The target was an anti-sigma factor antagonist from an Actinomycetes bacterium, possibly a single domain of the full protein. The binder was a nanobody, numbered here sequentially along its chain.

Target sequence: MGVGFEAEVDAGVVRIALSGDLDVSTAPSVEERLVELEDGGAERVILDLRGLGFIDSTGLSLLINADRRARRAGRRVTIVSGTGAPRRILETTGLKGRLDIVEDEPSSADAAEG

Starting nanobody: QVQLVESVGGLVQPGDSLRLSCAASGPNAGFLSIAWFRQVPGKEREFVSHISYGGKTNYADSVEGRFTISRDSAKRTVYLQMNTLAPEDTAAYYCAASRKYSDYYSDPETYSSWGQGTLVTVSS

Computed backbone of the complex, before any changes:
Amino acid sequence: MGVGFEAEVDAGVVRIALSGDLDVSTAPSVEERLVELEDGGAERVILDLRGLGFIDSTGLSLLINADRRARRAGRRVTIVSGTGAPRRILETTGLKGRLDIVEDEPSSADAAEG
Amino acid sequence: QVQLVESVGGLVQPGDSLRLSCAASGPNAGFLSIAWFRQVPGKEREFVSHISYGGKTNYADSVEGRFTISRDSAKRTVYLQMNTLAPEDTAAYYCAASRKYSDYYSDPETYSSWGQGTLVTVSS
Repeated sequence: MGVGFEAEVDAGVVRIALSGDLDVSTAPSVEERLVELEDGGAERVILDLRGLGFIDSTGLSLLINADRRARRAGRRVTIVSGTGAPRRILETTGLKGRLDIVEDEPSSADAAEG
Repeated sequence: QVQLVESVGGLVQPGDSLRLSCAASGPNAGFLSIAWFRQVPGKEREFVSHISYGGKTNYADSVEGRFTISRDSAKRTVYLQMNTLAPEDTAAYYCAASRKYSDYYSDPETYSSWGQGTLVTVSS
């Protein structure tokens, strides 16, 4: 599998870090694991894309679907884009205005308060 | 530091049932994986059951169908319902937990937090 998936819970926030390529071949297994963690019911999930070198339209659909699921459940997903390829494609596609996207991971103090 | 506290075990007869609980307390007591292990003196710890953050469960072959793991996230407590107990189930039972995701749920090294253990004795 050409994608890394690491997750940890800290102070009630589930953090998921993706690395490698998020594309048609890797997105299904990532989404399966993501949904399993969402089913645990955390109010806030941070989906960290800074380790991705590549993301295509299938990967973008995964992000949109995660946001949609969270909004329907009354939960919050924050996407950490970094400054590389994920940021550029999120800006180009106009998703920065639709999704809760930040360049760097929120501090623990901000996450606990917000 | 997170603490895991198991309920009191017991002495039971073959065929009886017993429910163990494992409560997590302290700051940052959330976990992505929680499991039960058991150990007979002089032998290695044996995987019993696991529950993931999303509620997916896994069981050792020796207990599948007789034991059920469940979770109450609001109380930060995991339960192990043990039915149809046999003398072979006699052991110290330990709950274990990890804040990290891992596919290797039956490996004791996956878990960073451990309870003190509670003795379950099934008379022969």

The target's site combined strand residues (Phe5, Ala7 to Asp10, Val14), a largely acidic helix (Glu32, Arg33, Glu36, Leu37, Asp39, Gly40) and adjoining loops (Ala11, Gly12, Gly41, Ala42). All structures were modeled, so every binding effect is a prediction rather than a measurement. Each candidate added mutations to the incumbent, the best design so far, and was compared with it.

## Candidate 1

Y53S+G54R changed the binder's CDR2. Tyr53 had packed against target Val14, Leu37, Gly40 and Ala42, and Gly54 had formed a backbone hydrogen bond with Glu36. The candidate was predicted to bind far worse, with no reliable pose. Serine probably left a hydrophobic hollow empty, while arginine may have crowded the helix.

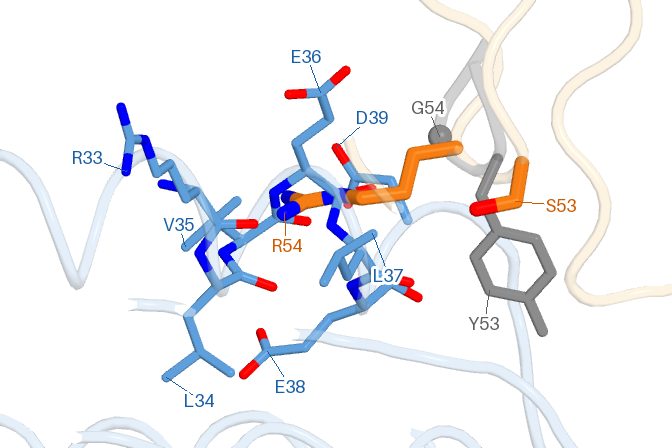
Y53S+G54R laid onto the earlier pose near target Glu36 and Leu37, with old side chains gray, new ones orange and target residues blue. These views use one predicted model apiece and draw its polar contacts as dashes; the text follows the consensus of the predictions, so the two can differ.

## Candidate 2

In S33L+K56R+Y101W, binder Ser33 had lacked steady contacts, Lys56 had grazed target Glu36, and Tyr101 had rested on Phe5, Ala7 and Arg33. The calculation favored this candidate, making it the incumbent. Arg56 formed salt bridges with Glu32 and Glu36, plausibly because its broad guanidinium group could span both acids. Trp101 kept the backbone hydrogen bond to Ala7 and packed against Ala7, Glu36 and Leu37. Leu33 gained no lasting contact.

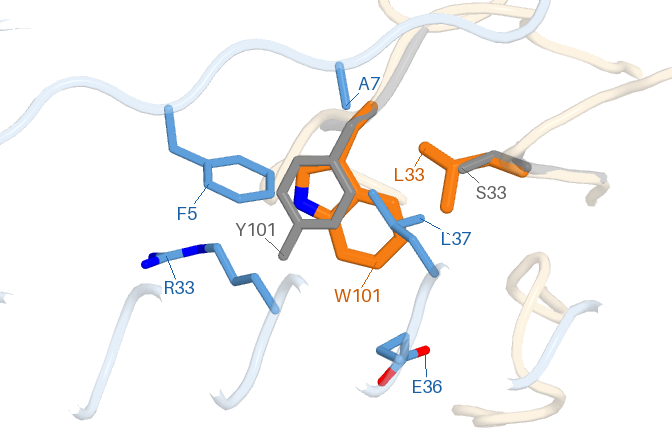
Y101W and S33L with target Phe5, Ala7, Arg33, Glu36 and Leu37.

## Candidate 3

S52M+R99K replaced binder Ser52, hydrogen-bonded to target Glu36, and Arg99, which packed on Val9 and paired with its backbone. The mutations were predicted to weaken binding. Lys99 preserved both interactions, but Met52 only brushed Glu36, and Arg56 lost its bridge to Glu32. The missing serine hydroxyl was the likelier cause.

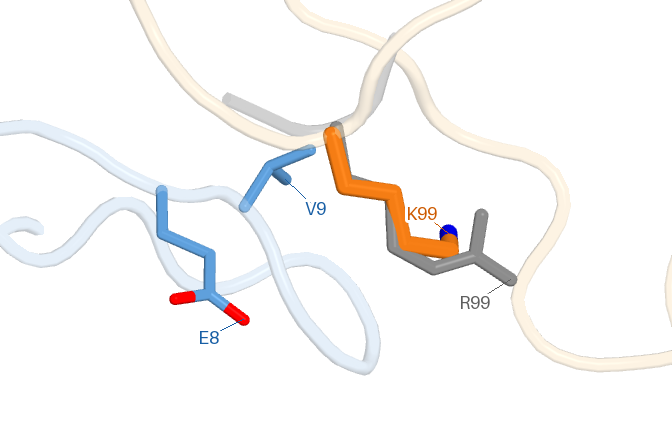
R99K beside target Glu8 and Val9.

## Candidate 4

G30R+L32N altered CDR1, where Gly30 had skimmed target Val9 and Leu32 had nestled against Ala7, Glu8, Val9 and Leu37. It scored far below the incumbent and could not be placed confidently. Polar asparagine was probably a poor substitute on this largely nonpolar patch, though Arg30 may have contributed.

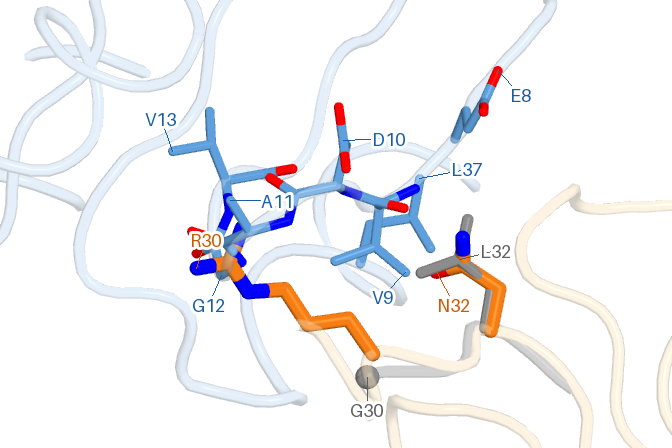
G30R+L32N laid onto the earlier pose near target Glu8, Val9 and Leu37.

## Candidate 5

G54A+R56L+R99K changed binder Gly54, now lightly touching target Glu36, Asp39 and Gly40, along with the salt-bridging Arg56 and Arg99 on Val9. The calculation strongly disfavored it, and no dependable pose emerged. Leucine could not pair with the helix's acids, and even alanine may have been too large at position 54.

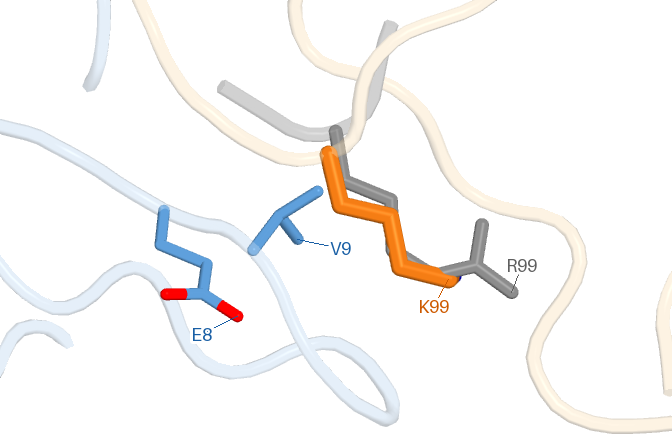
R99K with target Glu8 and Val9.

## Candidate 6

Y53W+R56Y+W101F put different aromatics in place of binder Tyr53 by target Val14, Arg56 by Glu32 and Glu36, and Trp101 by Ala7 and Leu37. Binding was predicted to be far worse, and the complex was uncertain. Tyr56 removed a useful charge, and Trp53 may have overfilled the tyrosine's hollow.

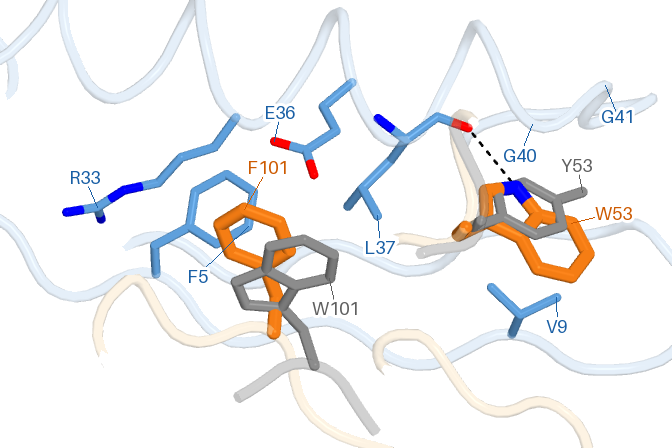
Y53W and W101F with target Phe5, Val9, Glu36 and Leu37.

## Candidate 7

N28L+Y53D+D103S reached into all three CDRs. Asn28 had hydrogen-bonded to target Asp10 and the Ala11 backbone, Tyr53 had packed between Val14 and the helix, and Asp103 had bridged to Arg33. The set was predicted to diminish binding sharply and gave no credible pose. It removed polar partners and likely set an acid against a hydrophobic surface.

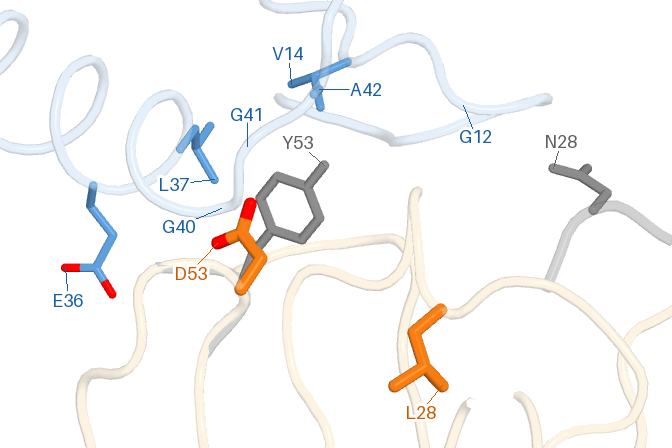
Y53D and N28L laid onto the earlier pose near target Gly12, Val14, Leu37 and Ala42.

## Candidate 8

G54K+R56Y replaced the binder glycine bordering the target helix and the arginine paired with Glu32 and Glu36. This candidate scored far below the incumbent, without a trustworthy pose. Lysine's charge nominally suited the acidic helix, but position 54 may have lacked room, and tyrosine could not form the salt bridges.

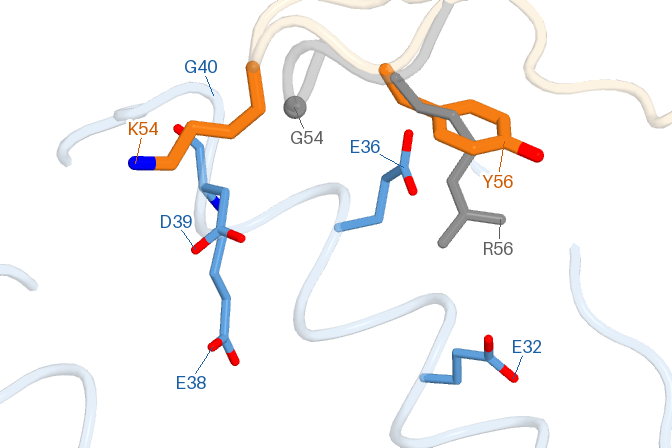
G54K+R56Y laid onto the earlier pose near target Glu32, Glu36 and Asp39.

## Candidate 9

G30D+D103E changed binder Gly30, in faint contact with target Val9, and Asp103, the partner of Arg33. The pair was predicted to boost binding and was carried forward. Asp30 packed on Val9, yet Glu103 had no steady contact, Arg56 lost Glu32, and Trp101 left Glu36. The contacts did not readily explain the gain; replacing glycine may have steadied CDR1.

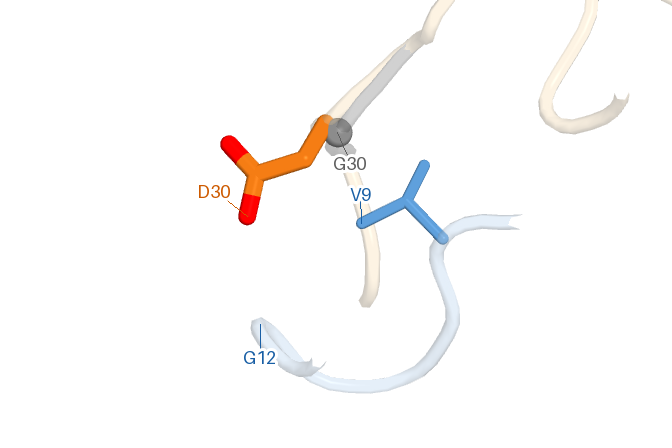
G30D beside target Val9 and Gly12.

## Candidate 10

L32I+K100R+W101F made conservative swaps along the target strand. Binder Leu32 had touched Ala7 to Val9 and Leu37, Lys100 had lain on Glu8, and Trp101 now contacted Phe5, Ala7 and Arg33. The candidate was predicted to bind far worse. All three replacements kept those contacts, and Arg100 added a salt bridge to Glu8. Binder Tyr53, however, gained Val9 and lost its hydrogen bond to the Ala42 backbone. Altered packing may have shifted the fit, but the size of the drop was unexplained.

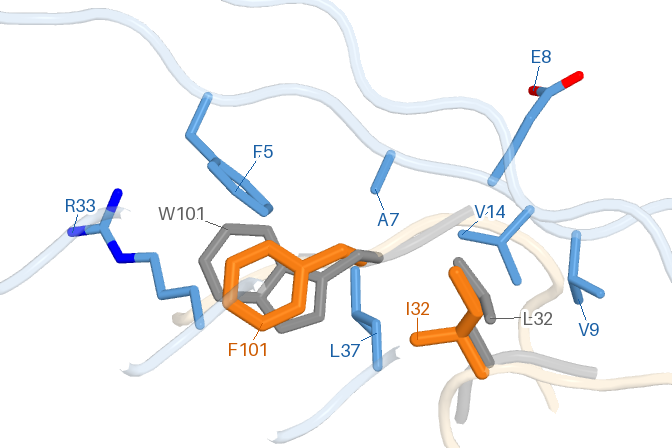
L32I and W101F with target Phe5, Ala7, Val9 and Leu37.

## Candidate 11

N28R+D30P+F31I rewrote CDR1, where Asn28 had bonded to target Asp10 and Ala11, Asp30 had packed on Val9, and Phe31 had grazed it. The calculation disfavored this heavily and settled on no clear pose. Proline's rigid backbone and the loss of asparagine's short-reach hydrogen bonds may have disrupted the loop.

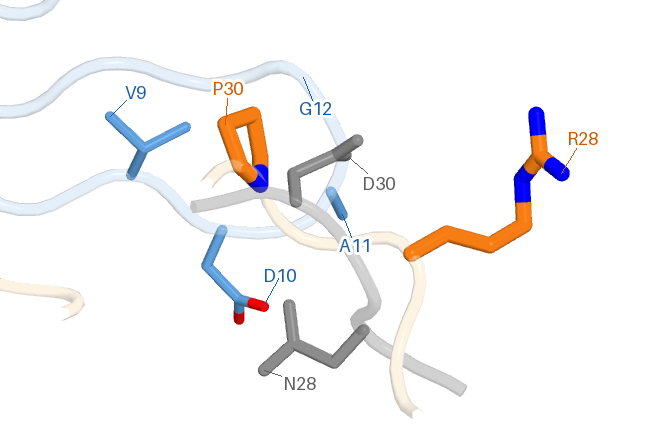
D30P and N28R with target Val9, Asp10, Ala11 and Gly12.

## Candidate 12

D30Y+R56I+K100R replaced binder Asp30 on target Val9, Arg56 bridged to Glu36, and Lys100 on Glu8. Together they were predicted to weaken binding greatly. Tyr30 spread over Val9, Ala11 and Gly12, and Arg100 bridged to Glu8, while Ile56 merely packed on Glu36. The added contacts apparently did not offset the lost charge pair, or carried costs of their own.

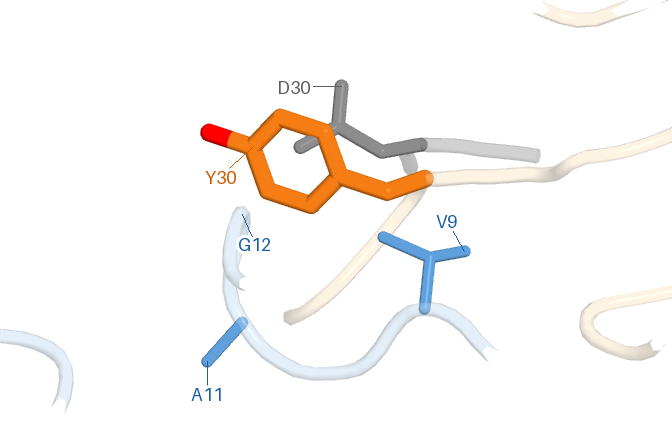
D30Y with target Val9, Ala11 and Gly12.

## Candidate 13

L32F+R56F substituted binder Leu32, between the target strand and Leu37, and Arg56, paired with Glu36. It scored far below the incumbent, with its placement unresolved. A ring may have been too bulky at position 32, and offered no counter-charge at 56.

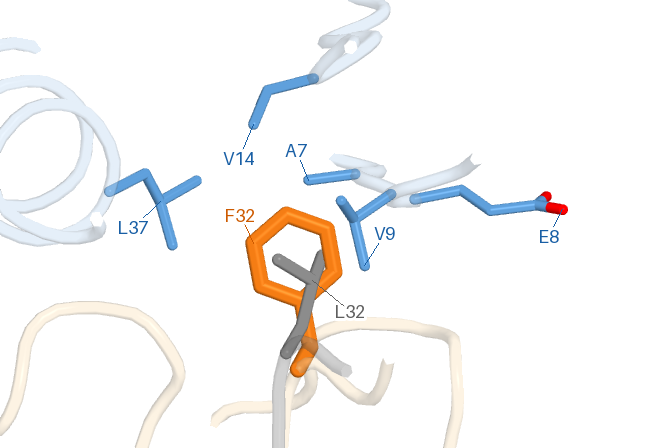
L32F with target Ala7, Val9, Val14 and Leu37.

## Candidate 14

R99K+E103D+T110V changed CDR3. Arg99 had paired with target Val9, while Glu103 and Thr110 had no steady contacts. The candidate was predicted to bind better and became the incumbent. Asp103 restored the Arg33 salt bridge, Lys99 retained the Val9 interactions, and Val110 stayed off the interface. Arg56 regained Glu32 and made a backbone hydrogen bond with Glu36, which Trp101 touched again. Firmer anchoring to the helix was a plausible cause, though no mutation was isolated.

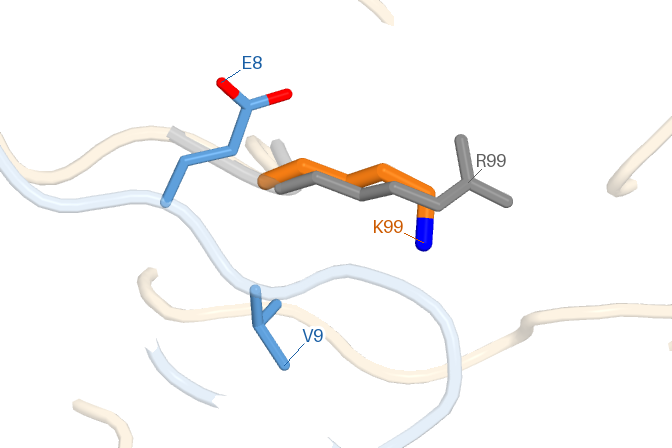
R99K alongside target Glu8 and Val9.

## Candidate 15

L32A+R56K+D103E altered binder Leu32 on the target strand and Leu37, Arg56 on Glu32 and Glu36, and Asp103 on Arg33. The calculation disfavored it. Ala32 reached only Val9 and Lys56 only packed on Glu36, although Glu103 held Arg33 this time. Binder Asn28 lost its hydrogen bonds, and Asp30 traded Val9 for the Gly12 backbone. New contacts, including Lys99 with target Asp10, seemingly could not make up for the losses.

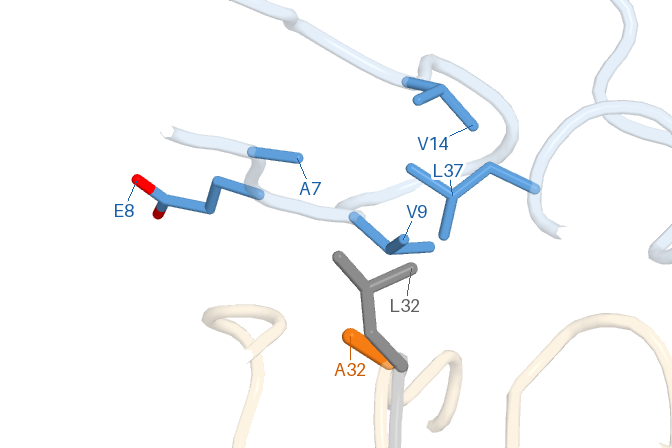
L32A with target Ala7, Glu8, Val9 and Leu37.

## Candidate 16

F31Y+S52N+R56K replaced binder Phe31, at the fringe of target Val9, Ser52, bonded to Glu36, and Arg56, bridged to Glu32. It was predicted to diminish binding. Tyr31 remained peripheral, and Asn52 kept the hydrogen bond while adding packing. Lys56 again touched Glu36 without bridging to Glu32, making it the likeliest culprit.

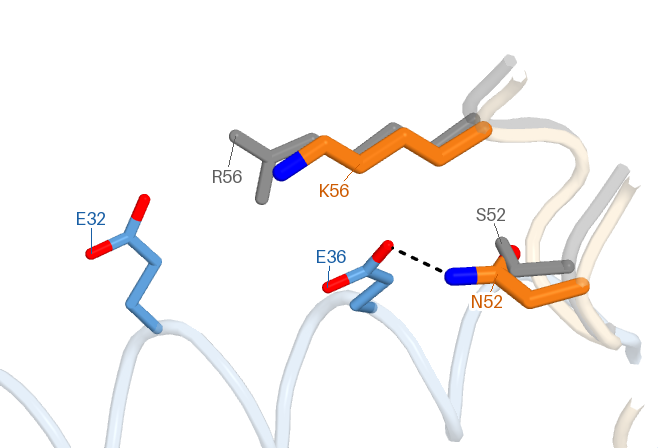
R56K and S52N with target Glu32 and Glu36.

## Candidate 17

N28D+W101Y changed binder Asn28, bonded to target Asp10 and Ala11, and Trp101, spanning Phe5, Ala7, Glu36 and Leu37. The candidate scored below the incumbent. Asp28 kept the Ala11 bond but brought a like charge close to Asp10. Tyr101 held Phe5 and Ala7 but exchanged Glu36 and Leu37 for Arg33. Repulsion and reduced hydrophobic packing may both have mattered.

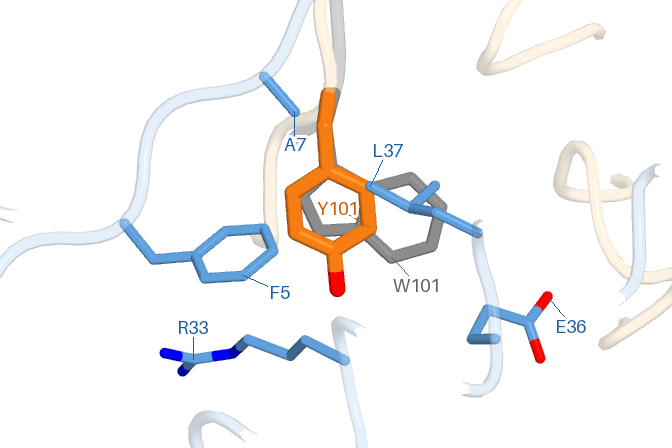
W101Y with target Phe5, Ala7, Arg33, Glu36 and Leu37.

## Final design

Candidate 14 was the best overall, carrying G30D+S33L+K56R+R99K+Y101W+T110V relative to the start. It was predicted to bind far better than the starting nanobody, with a confidently modeled interface.

Final nanobody: QVQLVESVGGLVQPGDSLRLSCAASGPNADFLLIAWFRQVPGKEREFVSHISYGGRTNYADSVEGRFTISRDSAKRTVYLQMNTLAPEDTAAYYCAASKKWSDYYSDPEVYSSWGQGTLVTVSS

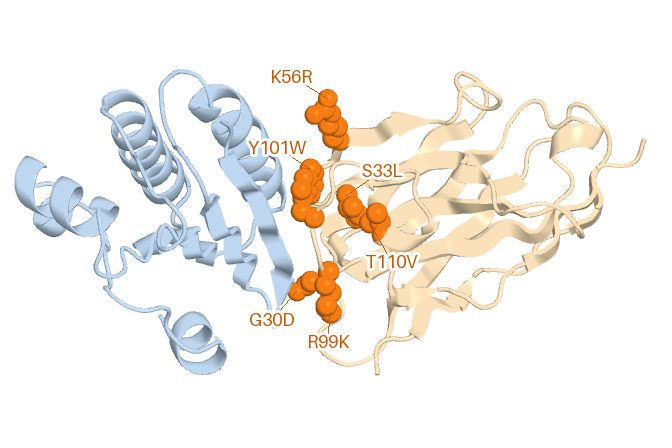
The final complex, with the target pale blue, the binder pale orange and side chains that differ from the start as orange spheres.

Because mutations always came in groups, preferences at single positions remained inferences. The predictions favored a hydrophobic core of binder Leu32, Tyr53 and Trp101 around target Leu37 and the neighboring strand. Binder positions 99 and 101 hydrogen-bonded to that strand's backbone, with lysine or arginine accommodated at 99.

Around this core, the calculation favored Arg56 facing the target's Glu32 and Glu36, Ser52 bonded to Glu36, and Gly54 close to the helix. It also favored neutral Asn28 beside Asp10, Asp30 on Val9, and Asp103 opposite Arg33. Candidates were disfavored when they reshaped Leu32 or Tyr53, added a side chain at 54, replaced Arg56 or put an acid beside target Asp10. Extra contacts elsewhere, including an Arg100 salt bridge to Glu8, did not rescue them.